Side-chain replacements in a minibinder against a nematode phosphohexomutase

The target was an alpha-D-phosphohexomutase C-terminal domain-containing protein from Rhabditida, possibly one domain of it: MANYLASQNLNMKKQLFNIYNKYGFHLIRNSYWTVPENNVTKKLFNNLRENGKYPVNIDGNNCEEKYVVKHVRDLNTGFDSSQPNNKAILPLSTTSDMITFTLASGSLVTLRASGTEPKIKYYIELQTEPGKTENDLEQVENELNQLENNVVQTLLQPEKYGLISR

The starting binder, of 75 residues, was: NDREELQQLARKLLSAMQKGAKKEDIEKLFDELKYFAIQHDLDSEDSEIFLKLLEYAENYGPRQASFFYRFFFDN

Structure prediction before any mutation:
């Protein structure tokens, strides 16, 4: 059993890199920041959605097309700009905040409030161009780190909200 | 309970993949499963249904394959 599972893992990893070569890398980063006071989470998410003016980019310099926000899905309110009539088709999250940004690069950024902990969590999915191989992994991980920094600086704004790093 | 609902979503997605459902239907079911798992901080708990999902997911693209690979083998 253990040898089969280890062999299955290695085989899937090789297949995954072949898929990444054909379609581009898709790397995932999960993390969070701790919220210092109970109402900060609501303030942060309300500011992101205030007057229907969700962020239009997540690049502090506003220089790069890949950080332009193409779509927003707010499962708390039911808004989804990727759908006809701007109505989400996924189940809503009315008791907690959950917003997903689709970037022009195809990358996805999901911010959500933790239901049980004083944390704002994020789930980042970097998408790159096709043609990269395992040899490019370090460069792609650097791109993921840059996207994460932009998410933190633009969307979380820890200095503004007093967030505490993990 | 959330674990039971995740399992139901996983079975629904796997059934659709096995029946050759439309790509749009697969993508919707995948997003329902994915974002439910994200919202509730759920992992695979080594359930074998997610191994099956990973094997089918490579036929649908890197987003699905990457998610299930991480969901099952992440440590």
């Amino acid at each position: 059993m253990a040898n089969y599972l280890a062999s299955q893992n290695l085989n899937m990893k090789k297949q995954l890199f072949n898929i990444y070569n054909k379609y581009g890398f898709h790397l995932i980063r999960n993390s969070y920041w701790t919220v210092p006071e109970n109402n900060v989470t609501k303030k942060l998410f309300n500011n992101l959605r205030e007057n229907g003016k969700y962020p239009v980019n997540i690049d502090g310099n506003n220089c790069e097309e890949k950080y332009v926000v193409k779509h927003v899905r707010d499962l708390n309110t039911g808004f989804d700009s990727s759908q006809p009539n701007n109505k989400a088709i996924l189940p809503l999250s009315t008791t907690s905040d959950m917003i997903t940004f689709t970037l022009a690069s195809g990358s996805l950024v999901t911010l959500r409030a933790s239901g049980t902990e004083p944390k704002i969590k994020y789930y980042i999915e970097l998408q790159t161009e096709p043609g990269k191989t395992e040899n490019d992994l370090e460069q792609v991980e650097n791109e993921l780190n840059q996207l994460e920094n932009n998410v933190v600086q633009t969307l979380l704004q820890p200095e503004k909200y007093g967030l505490i790093s993990r | 309970n959330d674990r039971e609902e995740l399992q139901q979503l996983a079975r629904k997605l796997l059934s659709a993949m096995q029946k050759g459902a439309k790509k749009e239907d697969i993508e919707k079911l995948f997003d329902e499963l994915k974002y439910f798992a994200i919202q509730h901080d759920l992992d695979s708990e080594d359930s074998e249904i997610f191994l099956k999902l990973l094997e089918y997911a490579e036929n649908y693209g890197p987003r699905q394959a990457s998610f299930f690979y991480r969901f099952f083998f992440d440590n």

The site had two parts. The binder's second helix and the following loop lay against target strands bearing Arg73, Met98, Arg112 and Lys121, and the target loop from Ile89 to Ser93. Its third and fourth helices faced a helical surface around target Met12 and Ile19 and the strand carrying His26 and Ile28.

The structures and binding effects described here, however plausible, were computed and not measured. Each mutant was compared with the parent sequence, the best binder up to that point. Replaced residues always belong to the binder.

The first mutant combined Tyr35 to Gln with Phe73 to Tyr, and the predicted effect was negative. In the second helix, Tyr35 had rested against target Arg73, Met98 and Thr110. Glutamine hydrogen-bonded to Arg73 and touched Leu90 but left the other two. In the fourth helix, the new tyrosine kept contact with target Asn9 and added Met12. Losing the broad ring at position 35 was a plausible cause, though the replacements were not separated.

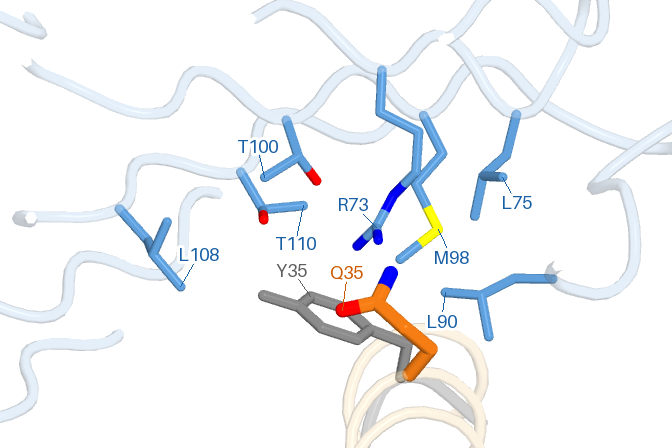
Tyr35 to Gln near target Arg73, Leu90, Met98 and Thr110, with the old side chain gray, the new one orange and target residues blue. In every panel, a dashed line is a polar contact in that particular model; only those that persist from model to model count as bonds in the text.

Asp31 to Glu, in the second helix, was expected to reduce affinity. The longer acid still touched target Leu90 and gained a salt bridge to Arg73. Across the interface, however, binder Ser66 lost its packing against target Tyr20, and binder Tyr69 its hydrogen bond to Asn9. The local gain may have come at the cost of the overall fit.

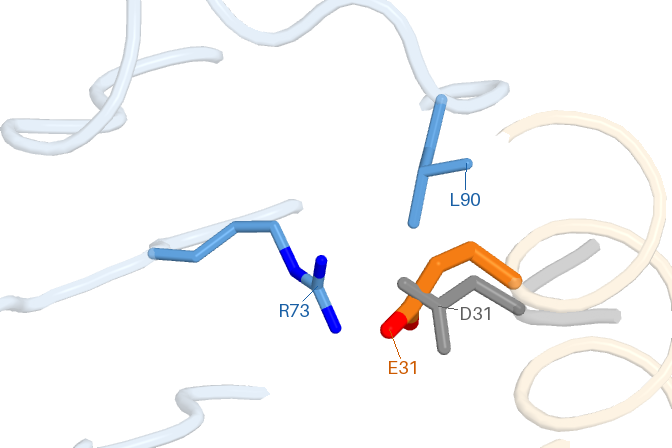
Asp31 to Glu beside target Arg73 and Leu90.

With Tyr35 to Phe alone, the binder was predicted to bind much more weakly. The ring still met target Arg73 and Met98 but no longer Thr110, and binder Ser66 again packed less against target Tyr20. Only a hydroxyl had been removed, which suggested that this partly polar patch suited a polar tip, something the earlier glutamine also had.

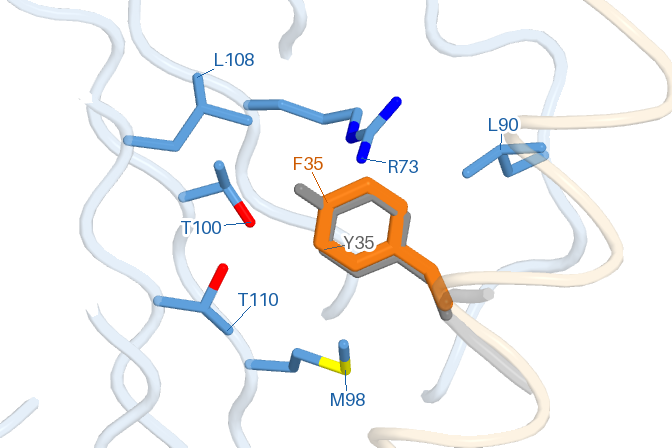
Tyr35 to Phe among target Arg73, Met98 and Thr110.

For Glu32 to Trp, also in the second helix, the predicted effect was negative. Both side chains lay against target Leu90 and Pro91, so the large indole found no new partner, while binder Tyr69 lost its hydrogen bond to target Asn9. Aromatic bulk apparently offered no advantage beside this loop.

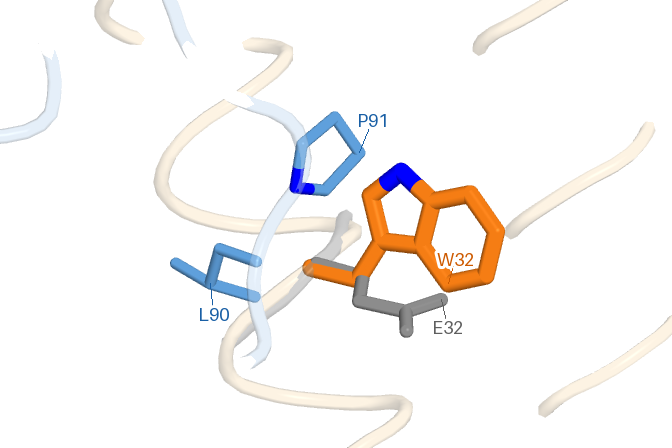
Glu32 to Trp against target Leu90 and Pro91.

Arg70 to His, in the fourth helix, was expected to enhance affinity. Arginine had both touched target Ile28 and hydrogen-bonded to its backbone. Histidine kept only the packing, and binder Phe72 came into contact with target Leu5. A compact, mostly neutral ring may have let the helix settle more closely. This mutant became the parent sequence.

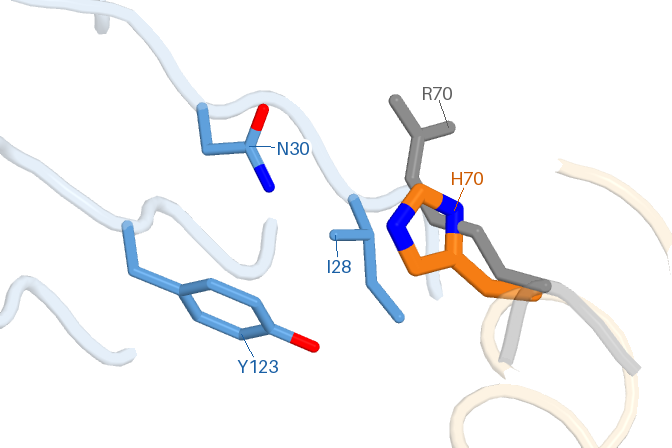
Arg70 to His near target Ile28, Asn30 and Tyr123.

Lys34 to Pro together with Ile38 to Phe had a strongly negative predicted effect, and no reliable complex could be modelled. Lys34 had formed a salt bridge with target Glu125. Ile38 had fitted against target Met98 and Tyr123, its backbone hydrogen-bonded to Arg112. Proline removed the charge and probably disturbed the second helix, while phenylalanine may have crowded its neighbors. Either could have been responsible.

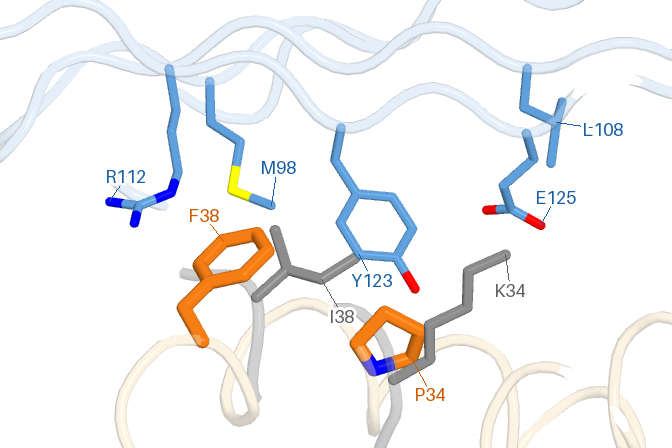
Lys34 to Pro and Ile38 to Phe, laid onto the parent's pose, near target Met98, Arg112, Tyr123 and Glu125.

The mutant carrying Asp41 to Asn and Glu58 to Leu was predicted to bind far more weakly, and its placement on the target was uncertain. From the loop after the second helix, Asp41 had made salt bridges to target Arg112 and Lys121, which a neutral amide cannot do. Glu58, in the third helix, had lain against target Gln15 and Ile19. The loss could not be assigned to one position.

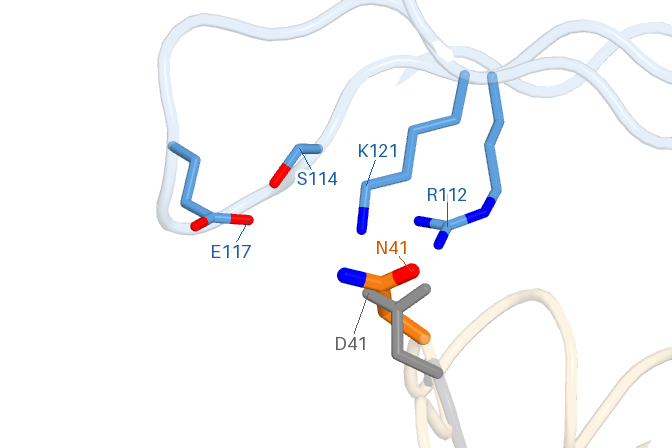
Asp41 to Asn, laid onto the parent's pose, near target Arg112 and Lys121.

A large reduction in affinity was expected from Gln39 to Asp with Ser66 to Asn. At the end of the second helix, Gln39 had hydrogen-bonded to target Ser93, touched Met98 and bonded to Arg112 through its backbone. The shorter aspartate only grazed Met98 and Arg112. In the fourth helix, asparagine preserved the serine's hydrogen bonds to target Tyr20 and the His26 backbone, but lost packing against Tyr20. Binder contacts with target Leu5, Gln15 and Ile19 also lapsed. Too little reach at 39 and too much bulk at 66 were both possible causes.

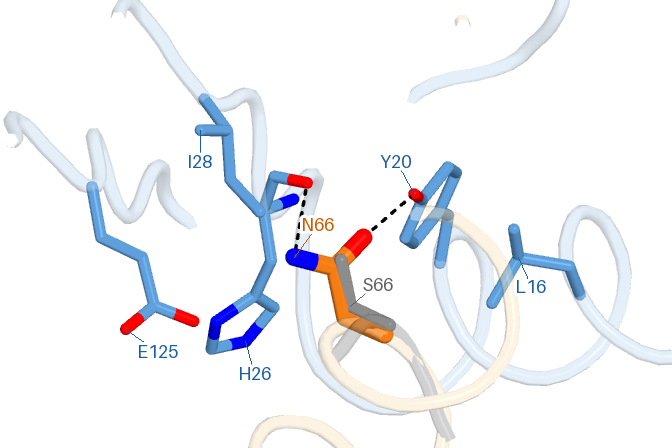
Ser66 to Asn beside target Tyr20 and His26.

Tyr69 to Lys gave a mutant predicted to bind more weakly. This fourth-helix tyrosine had covered target Met12, Lys13 and Leu16 and hydrogen-bonded to Asn9. Lysine retained only Met12 and Leu16, and binder Leu54, Glu58 and Phe72 lost contacts nearby. A flexible cation was probably a poor substitute for a ring on a largely nonpolar patch bordered by a lysine.

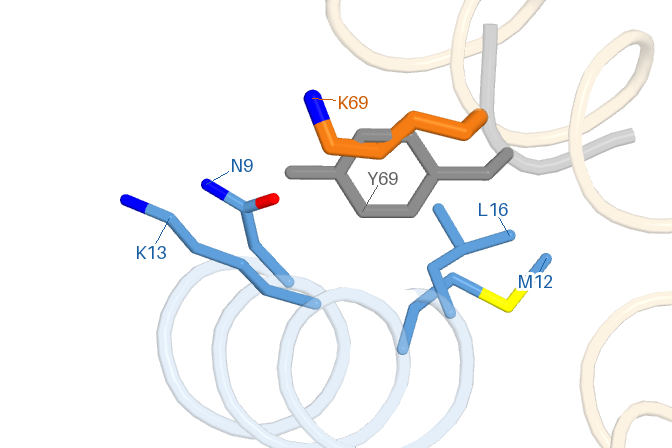
Tyr69 to Lys against target Asn9, Met12, Lys13 and Leu16.

Asp41 to Ser with Ala65 to Leu left predicted affinity about unchanged, and the parent sequence was kept. Serine reached target Arg112 and Lys121 with hydrogen bonds in place of salt bridges, so a charge here was not indispensable. In the fourth helix, leucine met target Met12, Gln15 and Leu16, where alanine had only skimmed the surface, but binder Glu58 lost its contacts with Gln15 and Ile19. Gains and losses may have cancelled.

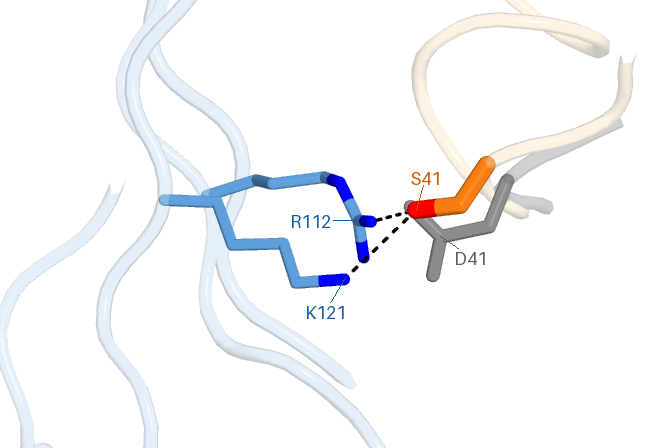
Asp41 to Ser beside target Arg112 and Lys121.

For Glu32 to Arg with Glu48 to Ile, the predicted effect was positive. In the parent sequence Glu32 touched only target Leu90, whereas arginine also reached Pro91. Tryptophan had touched both without benefit, so that contact was an incomplete explanation. Position 48, in the third helix, made no lasting target contact with either side chain. The binder's reduced negative charge may have mattered, but neither replacement could be credited alone. Both entered the parent sequence.

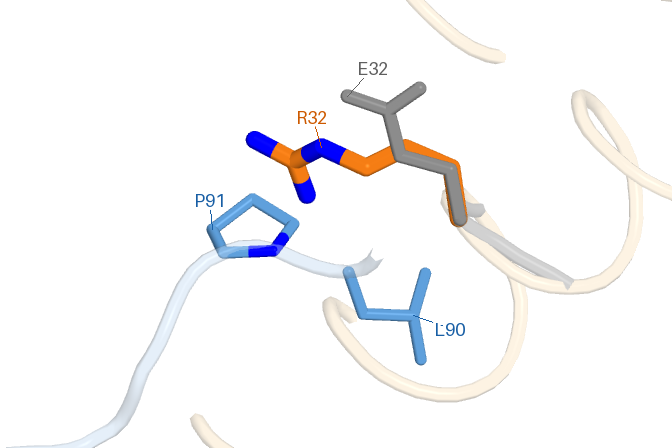
Glu32 to Arg against target Leu90 and Pro91.

Ser47 to Thr with Glu58 to Met was expected to reduce affinity sharply, and no dependable binding position emerged. Ser47, in the loop before the third helix, had had no regular target partner, while Glu58 had touched target Ile19. Methionine might have seemed suited to an isoleucine, and these contacts did not explain the loss.

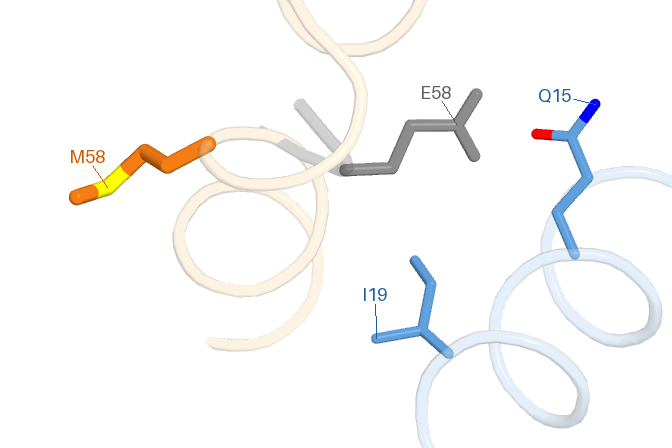
Glu58 to Met, laid onto the parent's pose, near target Gln15 and Ile19.

Glu58 to Met, paired instead with Ala57 to Gly, was also predicted to bind much more weakly. Methionine failed to keep the contact with target Ile19, and binder Arg63 lost its interactions with target Gly106, Leu108 and Glu125. Position 57 made no persistent target contact before or after, but glycine tends to destabilize helices and could have loosened the third one.

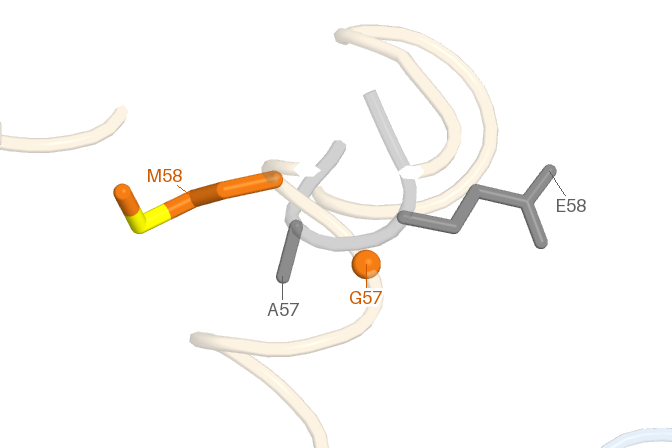
Ala57 to Gly and Glu58 to Met, with the old binder laid onto the new pose and no target residue near enough to draw.

The predicted effect of Gln39 to Arg with Arg63 to Glu was roughly neutral, and neither was retained. Arginine at 39 kept the glutamine's partners and added a hydrogen bond to the backbone of target Leu92. In the fourth helix, glutamate at 63 still touched target His26 but gave up Gly106, Leu108 and Gln127, and placed a like charge beside Glu125, formerly a salt-bridge partner. A gain at 39 may have masked a cost at 63.

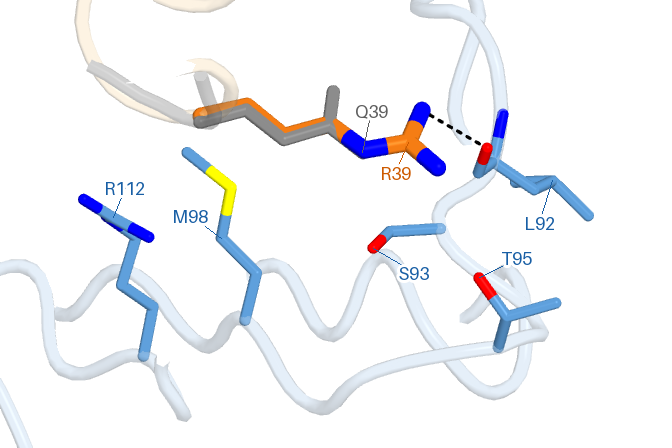
Gln39 to Arg near target Leu92, Ser93, Met98 and Arg112.

Glu55 to Ser with Phe73 to Met was expected to reduce affinity. Serine, in the third helix, no longer reached target Met12 as glutamate had. Methionine kept the phenylalanine's contacts with target Asn9 and Met12 but lost Gln8. Both replacements thinned the cover over this target helix, a likely reason for the result.

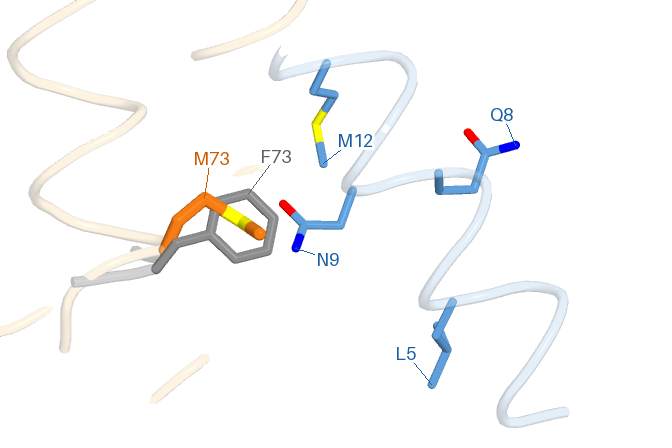
Phe73 to Met beside target Gln8, Asn9 and Met12.

Ser47 to Thr on its own had a strongly negative predicted effect. Neither residue consistently touched the target, yet binder Lys28, Asp31 and Asp41 lost packing against target Ile89, Leu90 and Lys121, respectively. The branched side chain may have altered the loop and shifted the second helix. This replacement could therefore have accounted for the earlier loss when it accompanied Glu58 to Met.

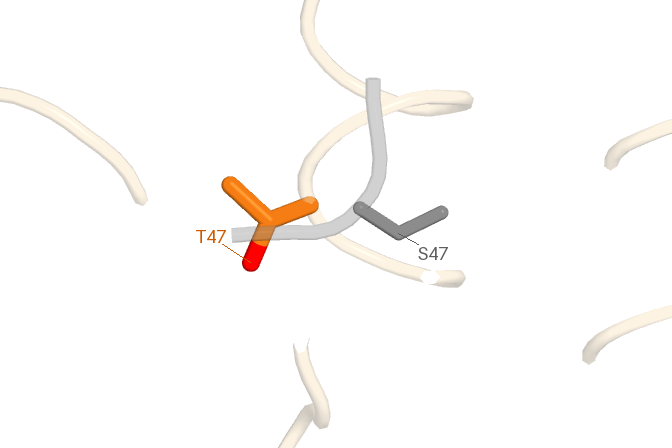
Ser47 to Thr, with no target residue near enough to draw.

The best design carried Glu32 to Arg, Glu48 to Ile and Arg70 to His. It was predicted to bind far more tightly than the starting binder, with a confidently modelled interface: NDREELQQLARKLLSAMQKGAKKEDIEKLFDRLKYFAIQHDLDSEDSIIFLKLLEYAENYGPRQASFFYHFFFDN

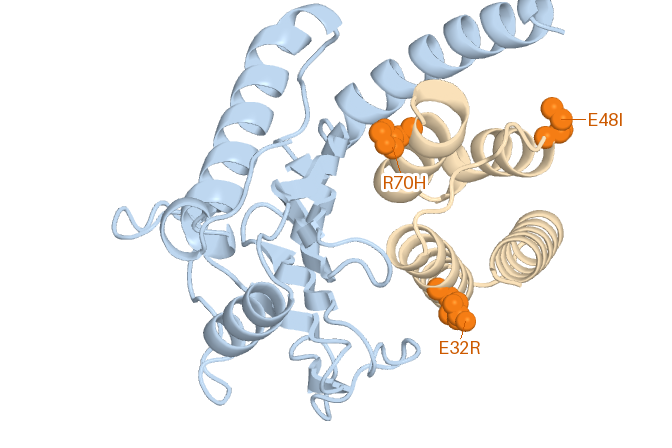
The final complex, with the target pale blue, the binder pale orange and side chains that differ from the start shown as orange spheres.

On the strand and loop side of the site, the predictions favored a binder with Tyr35, hydroxyl included, against target Arg73, Met98 and Thr110. Binder Lys34 and Ile38 supported it, along with a long polar residue at 39 reaching target Ser93 and an acid or small hydrogen-bonding residue at 41 facing target Arg112 and Lys121. They preferred aspartate to glutamate at 31, and arginine at 32 in company with isoleucine at 48.

On the helical side, they favored aromatic Tyr69 and Phe73 around target Met12, compact His70 against target Ile28, and small, polar Ser66 at target Tyr20 and His26. Glu58 appeared best left beside target Ile19, although it was never replaced alone. The changes to avoid were tryptophan at 32, phenylalanine at 35, lysine at 69, threonine at 47 and, less certainly, proline or glycine within the binding helices.